# Replacing residues in a minibinder for an ABC transporter permease

The target is an ABC transporter permease from Bacillaceae, possibly a single domain of it.

Target sequence: MGIRFLGLTTGPFRVPSKVSGDPVGTNPDIVLVEVMNPTHTDLEAEFFADFGTEPGSPLTHVFPSGVITFPADSLITLAVPVTFVPGQVVRVSMTGDVRRNGTLLEVEVIGIRSSDDMNEPTMFFRHHDLFPTNNITRPTLGGASSNGQWKFISK

Starting binder: SSGGSELAKGLTKKQIRALLNRFLPALKRAGNFLIRRWRRNGRRMSIEAFREYARNQLLMYQDMFQANYGVEDDEMERRKRDFFRDFDRELRR

Predicted complex (target, then binder):
Amino acid sequence: MGIRFLGLTTGPFRVPSKVSGDPVGTNPDIVLVEVMNPTHTDLEAEFFADFGTEPGSPLTHVFPSGVITFPADSLITLAVPVTFVPGQVVRVSMTGDVRRNGTLLEVEVIGIRSSDDMNEPTMFFRHHDLFPTNNITRPTLGGASSNGQWKFISK
Amino acid sequence: SSGGSELAKGLTKKQIRALLNRFLPALKRAGNFLIRRWRRNGRRMSIEAFREYARNQLLMYQDMFQANYGVEDDEMERRKRDFFRDFDRELRR
């Protein structure tokens, strides 16, 4: 059992399956995490993605971002590279300077179809839609520890 | 199964390369999306400022993948070079 963190989560959501007749590649394949720091202080957060593909199988815990520093008075859009399979169940979570009431970092999570750049309506989470969880696990992968700190330069 | 936290352990070099070969096209789609959004929003940032912003983010994800999966430095440097060559080509198209 890994170390569990208190944070916020979208909860599970399903990547829509291709509807019969749709062109190949029209499923959502990008997750945007839009992060606004409206404060006068640099703030920090870390983002996680979990996938469930088959009932009864363990979750796949991937994409810990490492701790990211968000400059004061800034908007950062993370275009998270995910390898979605249509029908997959996804959960995006976050820890750090994110509060349920939005008093620090303000976050939204949006699914995008890269084929036409349109938002996926069923994959849209405003900060208000995020809820508390203490069930965020940082995986240890391939013998390497998740340990990077990342800083965006606002200039 | 009981090995959720151990899913990445024991991956062979071949398996890690296969994951990398799925990851980099996904990252390319993310990069191309950022370029299209910048263009569609009227290129409010200069191309130089936008390039720096986008490269920092895309590099962050590649460094994260390397750290998480233990990709060898020589291979990762080659893949980064090829990736950003393609990104720069798309940006200037």

All structures and binding outcomes described here are computed predictions, not measurements.

## Round 1: A67P

Q: What does A67P do in the binder's second helix?

A: Its predicted effect is strongly negative. A67 has no lasting contact with the target, yet with proline there the binder cannot be placed reliably. Proline lacks a backbone hydrogen-bond donor, so it probably disturbs the helix that carries neighboring interface residues.

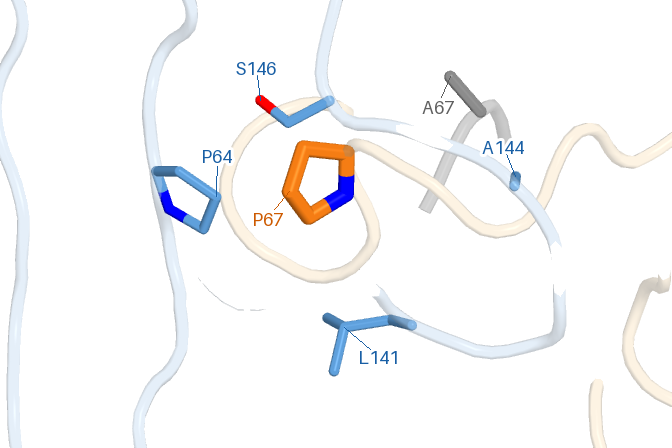
A67P near target P64 and L141, with the old side chain gray, the new one orange and target residues blue. Dashes in these pictures mark polar contacts in a single prediction; only those that persist from model to model count as bonds in the text.

## Round 2: F33Y

Q: How does the binder respond to F33Y in its first helix?

A: F33Y is predicted to improve binding and joins the parent sequence, the design on which further replacements are made. Both rings rest against target I30, L32, I112 and D117. A hydroxyl may suit the polar edge of this hydrophobic patch, but the unchanged contacts do not explain the gain.

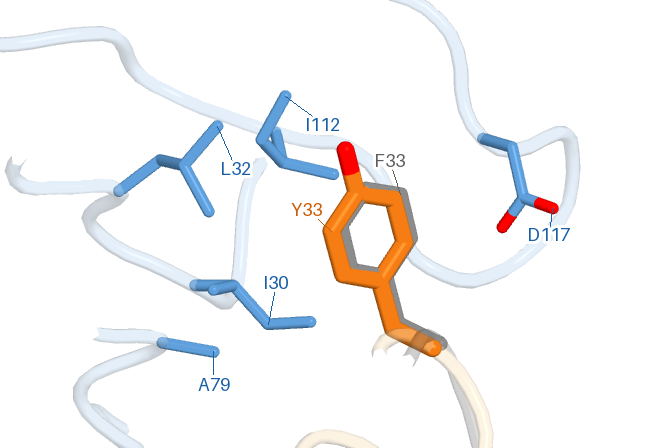
F33Y beside target I30, L32, I112 and D117.

## Round 3: E52W and Q57S

Q: What happens with E52W and Q57S together in the second helix?

A: The pair is predicted to impair binding severely, leaving no dependable bound arrangement. In the parent sequence, E52 touches target I153, while Q57 hydrogen-bonds to the backbone of target T77 and A79 and lies against L78 and F152. Serine is probably too short to reach that strand, although the bulky tryptophan could also be responsible.

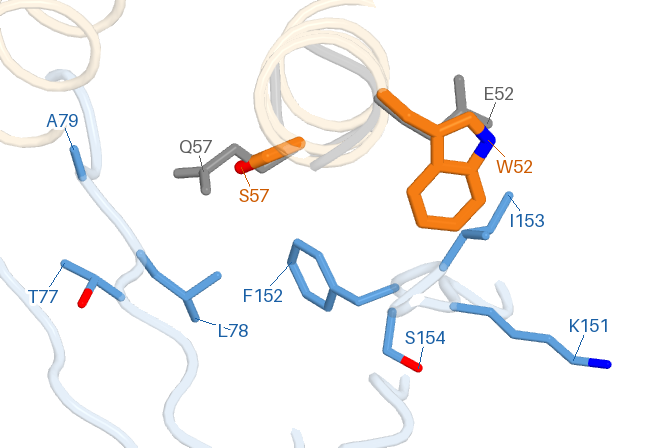
Q57S and E52W with target T77, A79, F152 and I153.

## Round 4: M60K

Q: How does M60K fare in the second helix?

A: The predicted effect is sharply negative, and the binder's placement becomes uncertain. M60 nestles against target S65, I68 and W150. Lysine is similarly long and flexible, but its charge is probably costly to bury on this largely nonpolar surface.

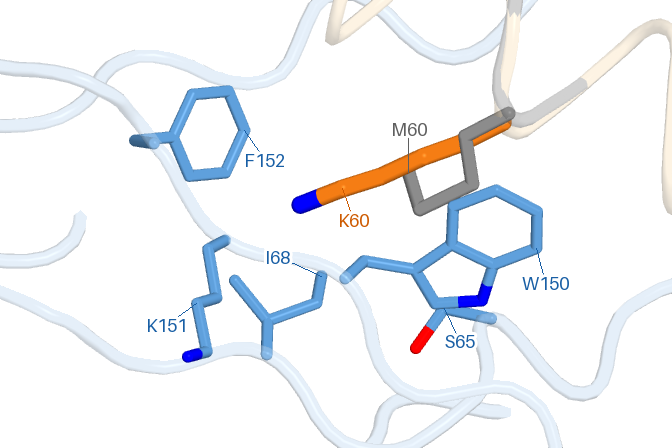
M60K among target S65, I68 and W150.

## Round 5: R40L

Q: What follows from R40L in the first helix?

A: This replacement is predicted to impair binding greatly, and no convincing complex emerges. R40 forms a salt bridge with D117 in a target loop. Leucine is shorter and uncharged, so losing that pairing is the likely cause.

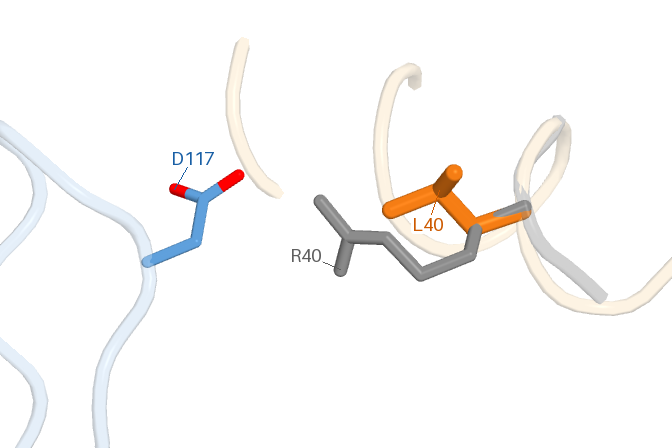
R40L and target D117.

## Round 6: F23L and D63E

Q: What is the effect of combining F23L in the first helix with D63E in the second?

A: It is predicted to be strongly negative, with the binding geometry unresolved. In the parent sequence, F23 leans on target P81 and D63 on target W150. Leucine gives up a flat aromatic face, and glutamate moves a negative charge farther out. Either could spoil the fit.

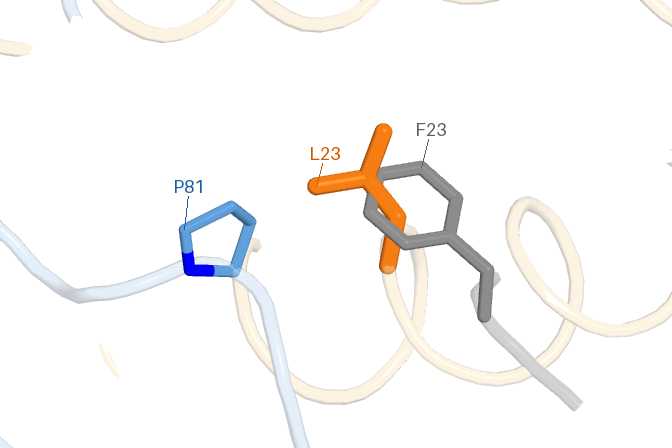
F23L next to target P81.

## Round 7: R36N and M64L

Q: What do R36N in the first helix and M64L in the second do together?

A: They are predicted to impair binding badly, and the binder finds no clear position. R36 forms a salt bridge with target D117 and a hydrogen bond to the backbone of target S114, while M64 meets target P64. Asparagine lacks arginine's charge and reach, and branched leucine is less adaptable than methionine, but their effects cannot be separated here.

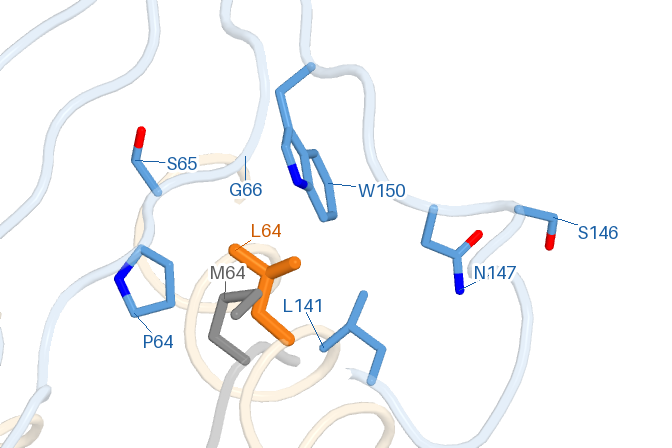
M64L near target P64, S65, L141 and W150.

## Round 8: R37S

Q: What changes with R37S in the first helix?

A: A large negative effect is predicted, with no trustworthy model of the complex. R37 pairs with the negative charge of target E34. Small, neutral serine cannot keep this salt bridge, which plausibly accounts for the loss.

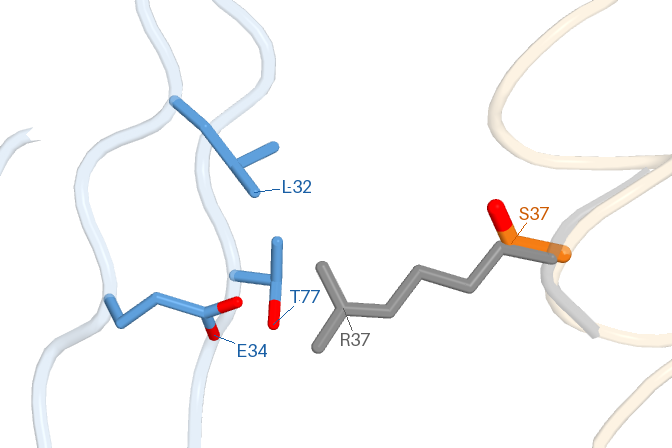
R37S with target L32, E34 and T77.

## Round 9: M60I and A67L

Q: How do M60I and A67L, both in the second helix, affect the design?

A: Their predicted effect is heavily negative, and the bound orientation is unclear. M60 contacts target S65, I68 and W150, whereas A67 only grazes target L141. Isoleucine stays nonpolar but branches near the backbone and may fit poorly. Alternatively, leucine may crowd the target loop.

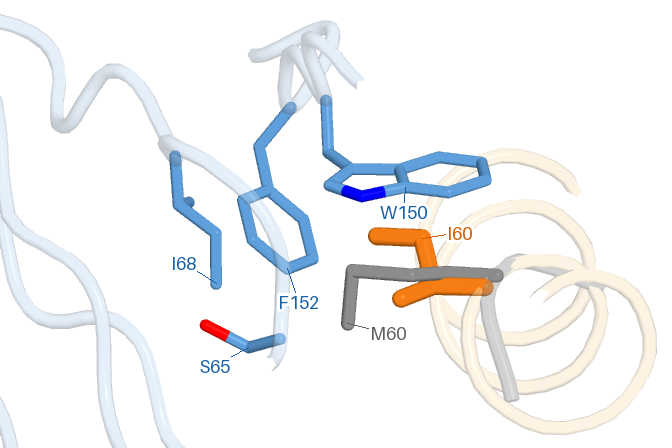
M60I beside target S65, I68 and W150.

## Round 10: Y61W and N68Q

Q: What comes of Y61W and N68Q in the second helix?

A: The predicted effect is positive, and both enter the parent sequence. Y61 lies against target F63, A79, V80 and P81. W61 keeps V80 and P81, trades F63 for S65 and hydrogen-bonds to the A79 backbone, presumably through its ring NH. Binder position 68 moves from target L141 to F63.

Elsewhere, binder A26 takes over from A30 against target P81, and binder R29 settles against target D29. The new hydrogen bond may help, but neither replacement is tested alone.

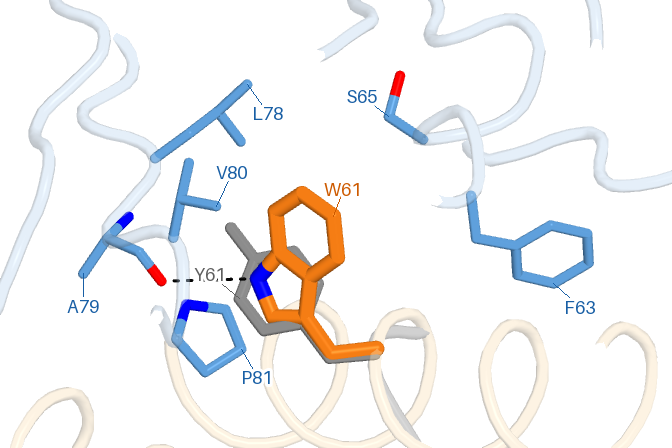
Y61W among target F63, S65, A79, V80 and P81.

## Round 11: L59V

Q: What does L59V do in the second helix?

A: Predicted binding is essentially unchanged, so the parent sequence keeps L59. Neither side chain engages the target consistently, which probably explains the tolerance. Binder F65 gains contact with target F63, without evident benefit.

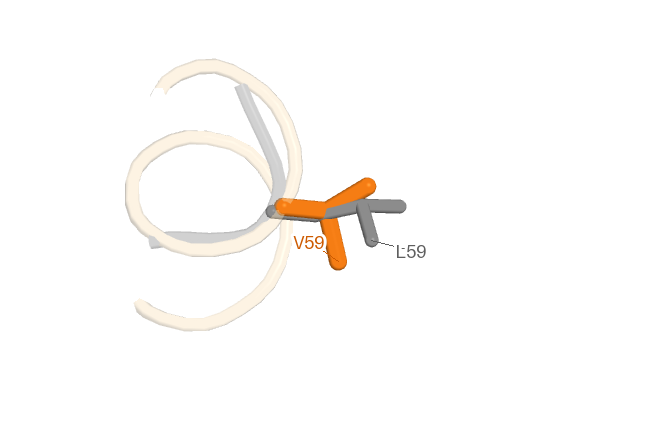
L59V, with no target residue close enough to draw.

## Round 12: A26V and R37Y

Q: How does the first helix take A26V with R37Y?

A: The combination is predicted to impair binding severely and yields no reliable docking arrangement. A26 sits against target P81, where valine may be too bulky. R37 bridges to target E34 and hydrogen-bonds to target T77. Losing its charge would fit the R37S result, though A26V may contribute.

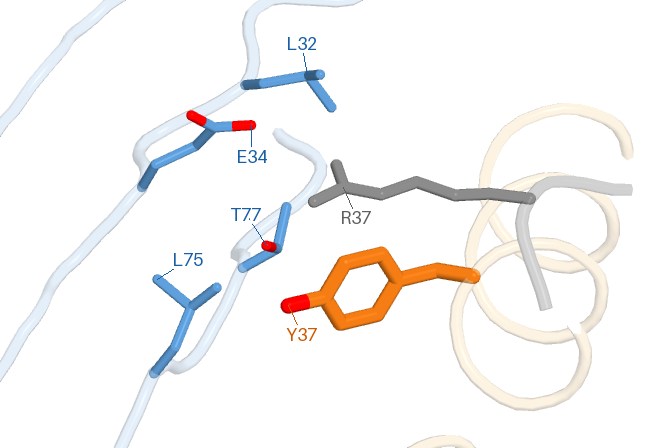
R37Y near target L32, E34 and T77.

## Round 13: Y33R and E52L

Q: What results from Y33R in the first helix and E52L in the second?

A: The predicted effect is very negative, leaving the binder without a well-defined position. Y33 covers target I30, L32, I112 and D117, while E52 now has no persistent partner on the target. Putting a charge on that mostly hydrophobic patch seems the likelier cause, although this round does not isolate it.

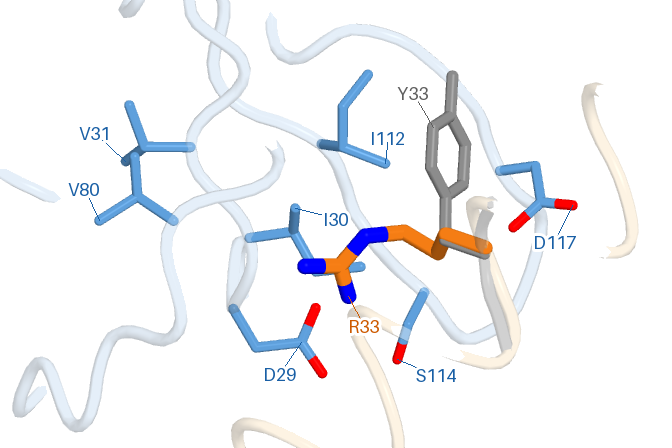
Y33R with target I30, I112 and D117.

## Round 14: N56Q

Q: What happens when N56Q lengthens a side chain in the second helix?

A: It is predicted to improve binding and is kept in the parent sequence. N56 only brushes target W150, whereas Q56 rests against it and hydrogen-bonds to the backbone of target K151. The extra methylene apparently supplies the reach.

Binder L19 and R22 also gain contact with target F84, including a hydrogen bond from R22 to its backbone. Meanwhile, binder A26 and W61 leave target P81, and binder R29 loses its packing against target D29, so the gain may partly reflect a wider adjustment.

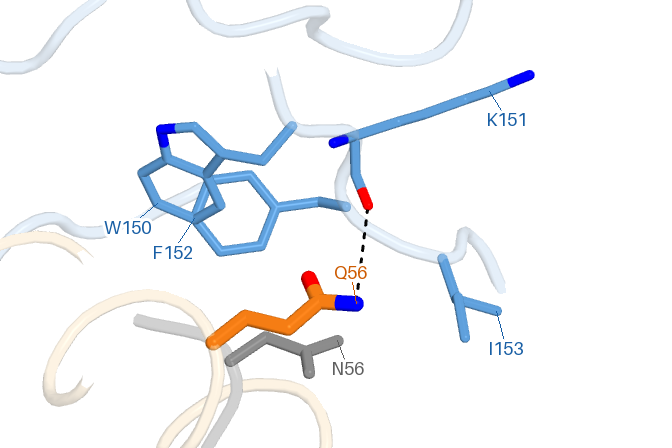
N56Q beside target W150, K151 and F152.

## Round 15: Y53F

Q: What is the effect of Y53F in the second helix?

A: Y53F is predicted to impair binding, so Y53 stays. Tyrosine hydrogen-bonds to the backbone of target T77 and touches F152. Phenylalanine, lacking the hydroxyl, lies against target I76 instead. Binder L19 and R22 lose target F84, although binder W61 regains target P81. The hydroxyl probably helps align the helix on the target strand.

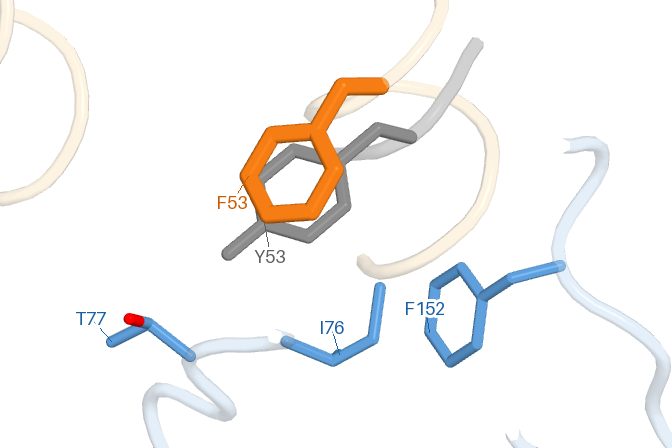
Y53F with target I76, T77 and F152.

## The resulting design and what the target favors

The best design carries F33Y, N56Q, Y61W and N68Q, and is predicted to bind far better than the starting binder.

Final sequence: SSGGSELAKGLTKKQIRALLNRFLPALKRAGNYLIRRWRRNGRRMSIEAFREYARQQLLMWQDMFQAQYGVEDDEMERRKRDFFRDFDRELRR

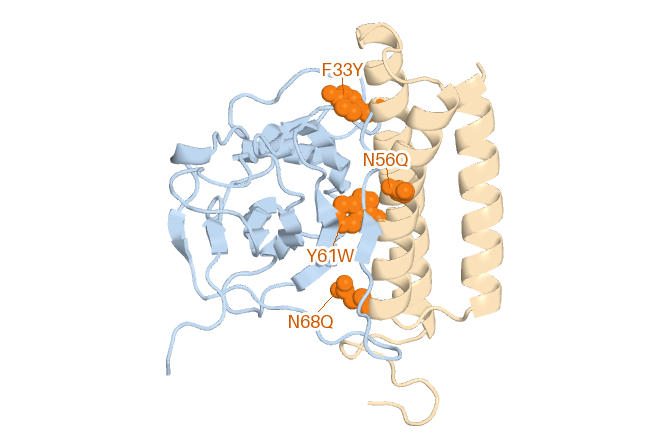
The final complex, with the target pale blue, the binder pale orange and side chains that differ from the start as orange spheres.

On the binder's first helix, the predictions favor an aromatic ring at position 33, preferably tyrosine, over target I30, L32 and I112. They also favor long, positive side chains, with R37 facing target E34 and R40 facing D117. Binder R36, also at target D117, and F23, against target P81 and F84, look worth keeping, though they are changed only in pairs.

On the second helix, they favor side chains that can hydrogen-bond to the target's backbone: Y53 to T77, Q56 to K151, Q57 to T77 and A79, W61 to A79 and, in the final model, Q68 to H61. Flexible, nonpolar M60 suits the surface at target I68 and W150.

The predictions argue against removing the salt-bridging arginines, putting lysine at binder position 60, dropping the Y53 hydroxyl or introducing proline at position 67, even though that alanine makes little contact itself.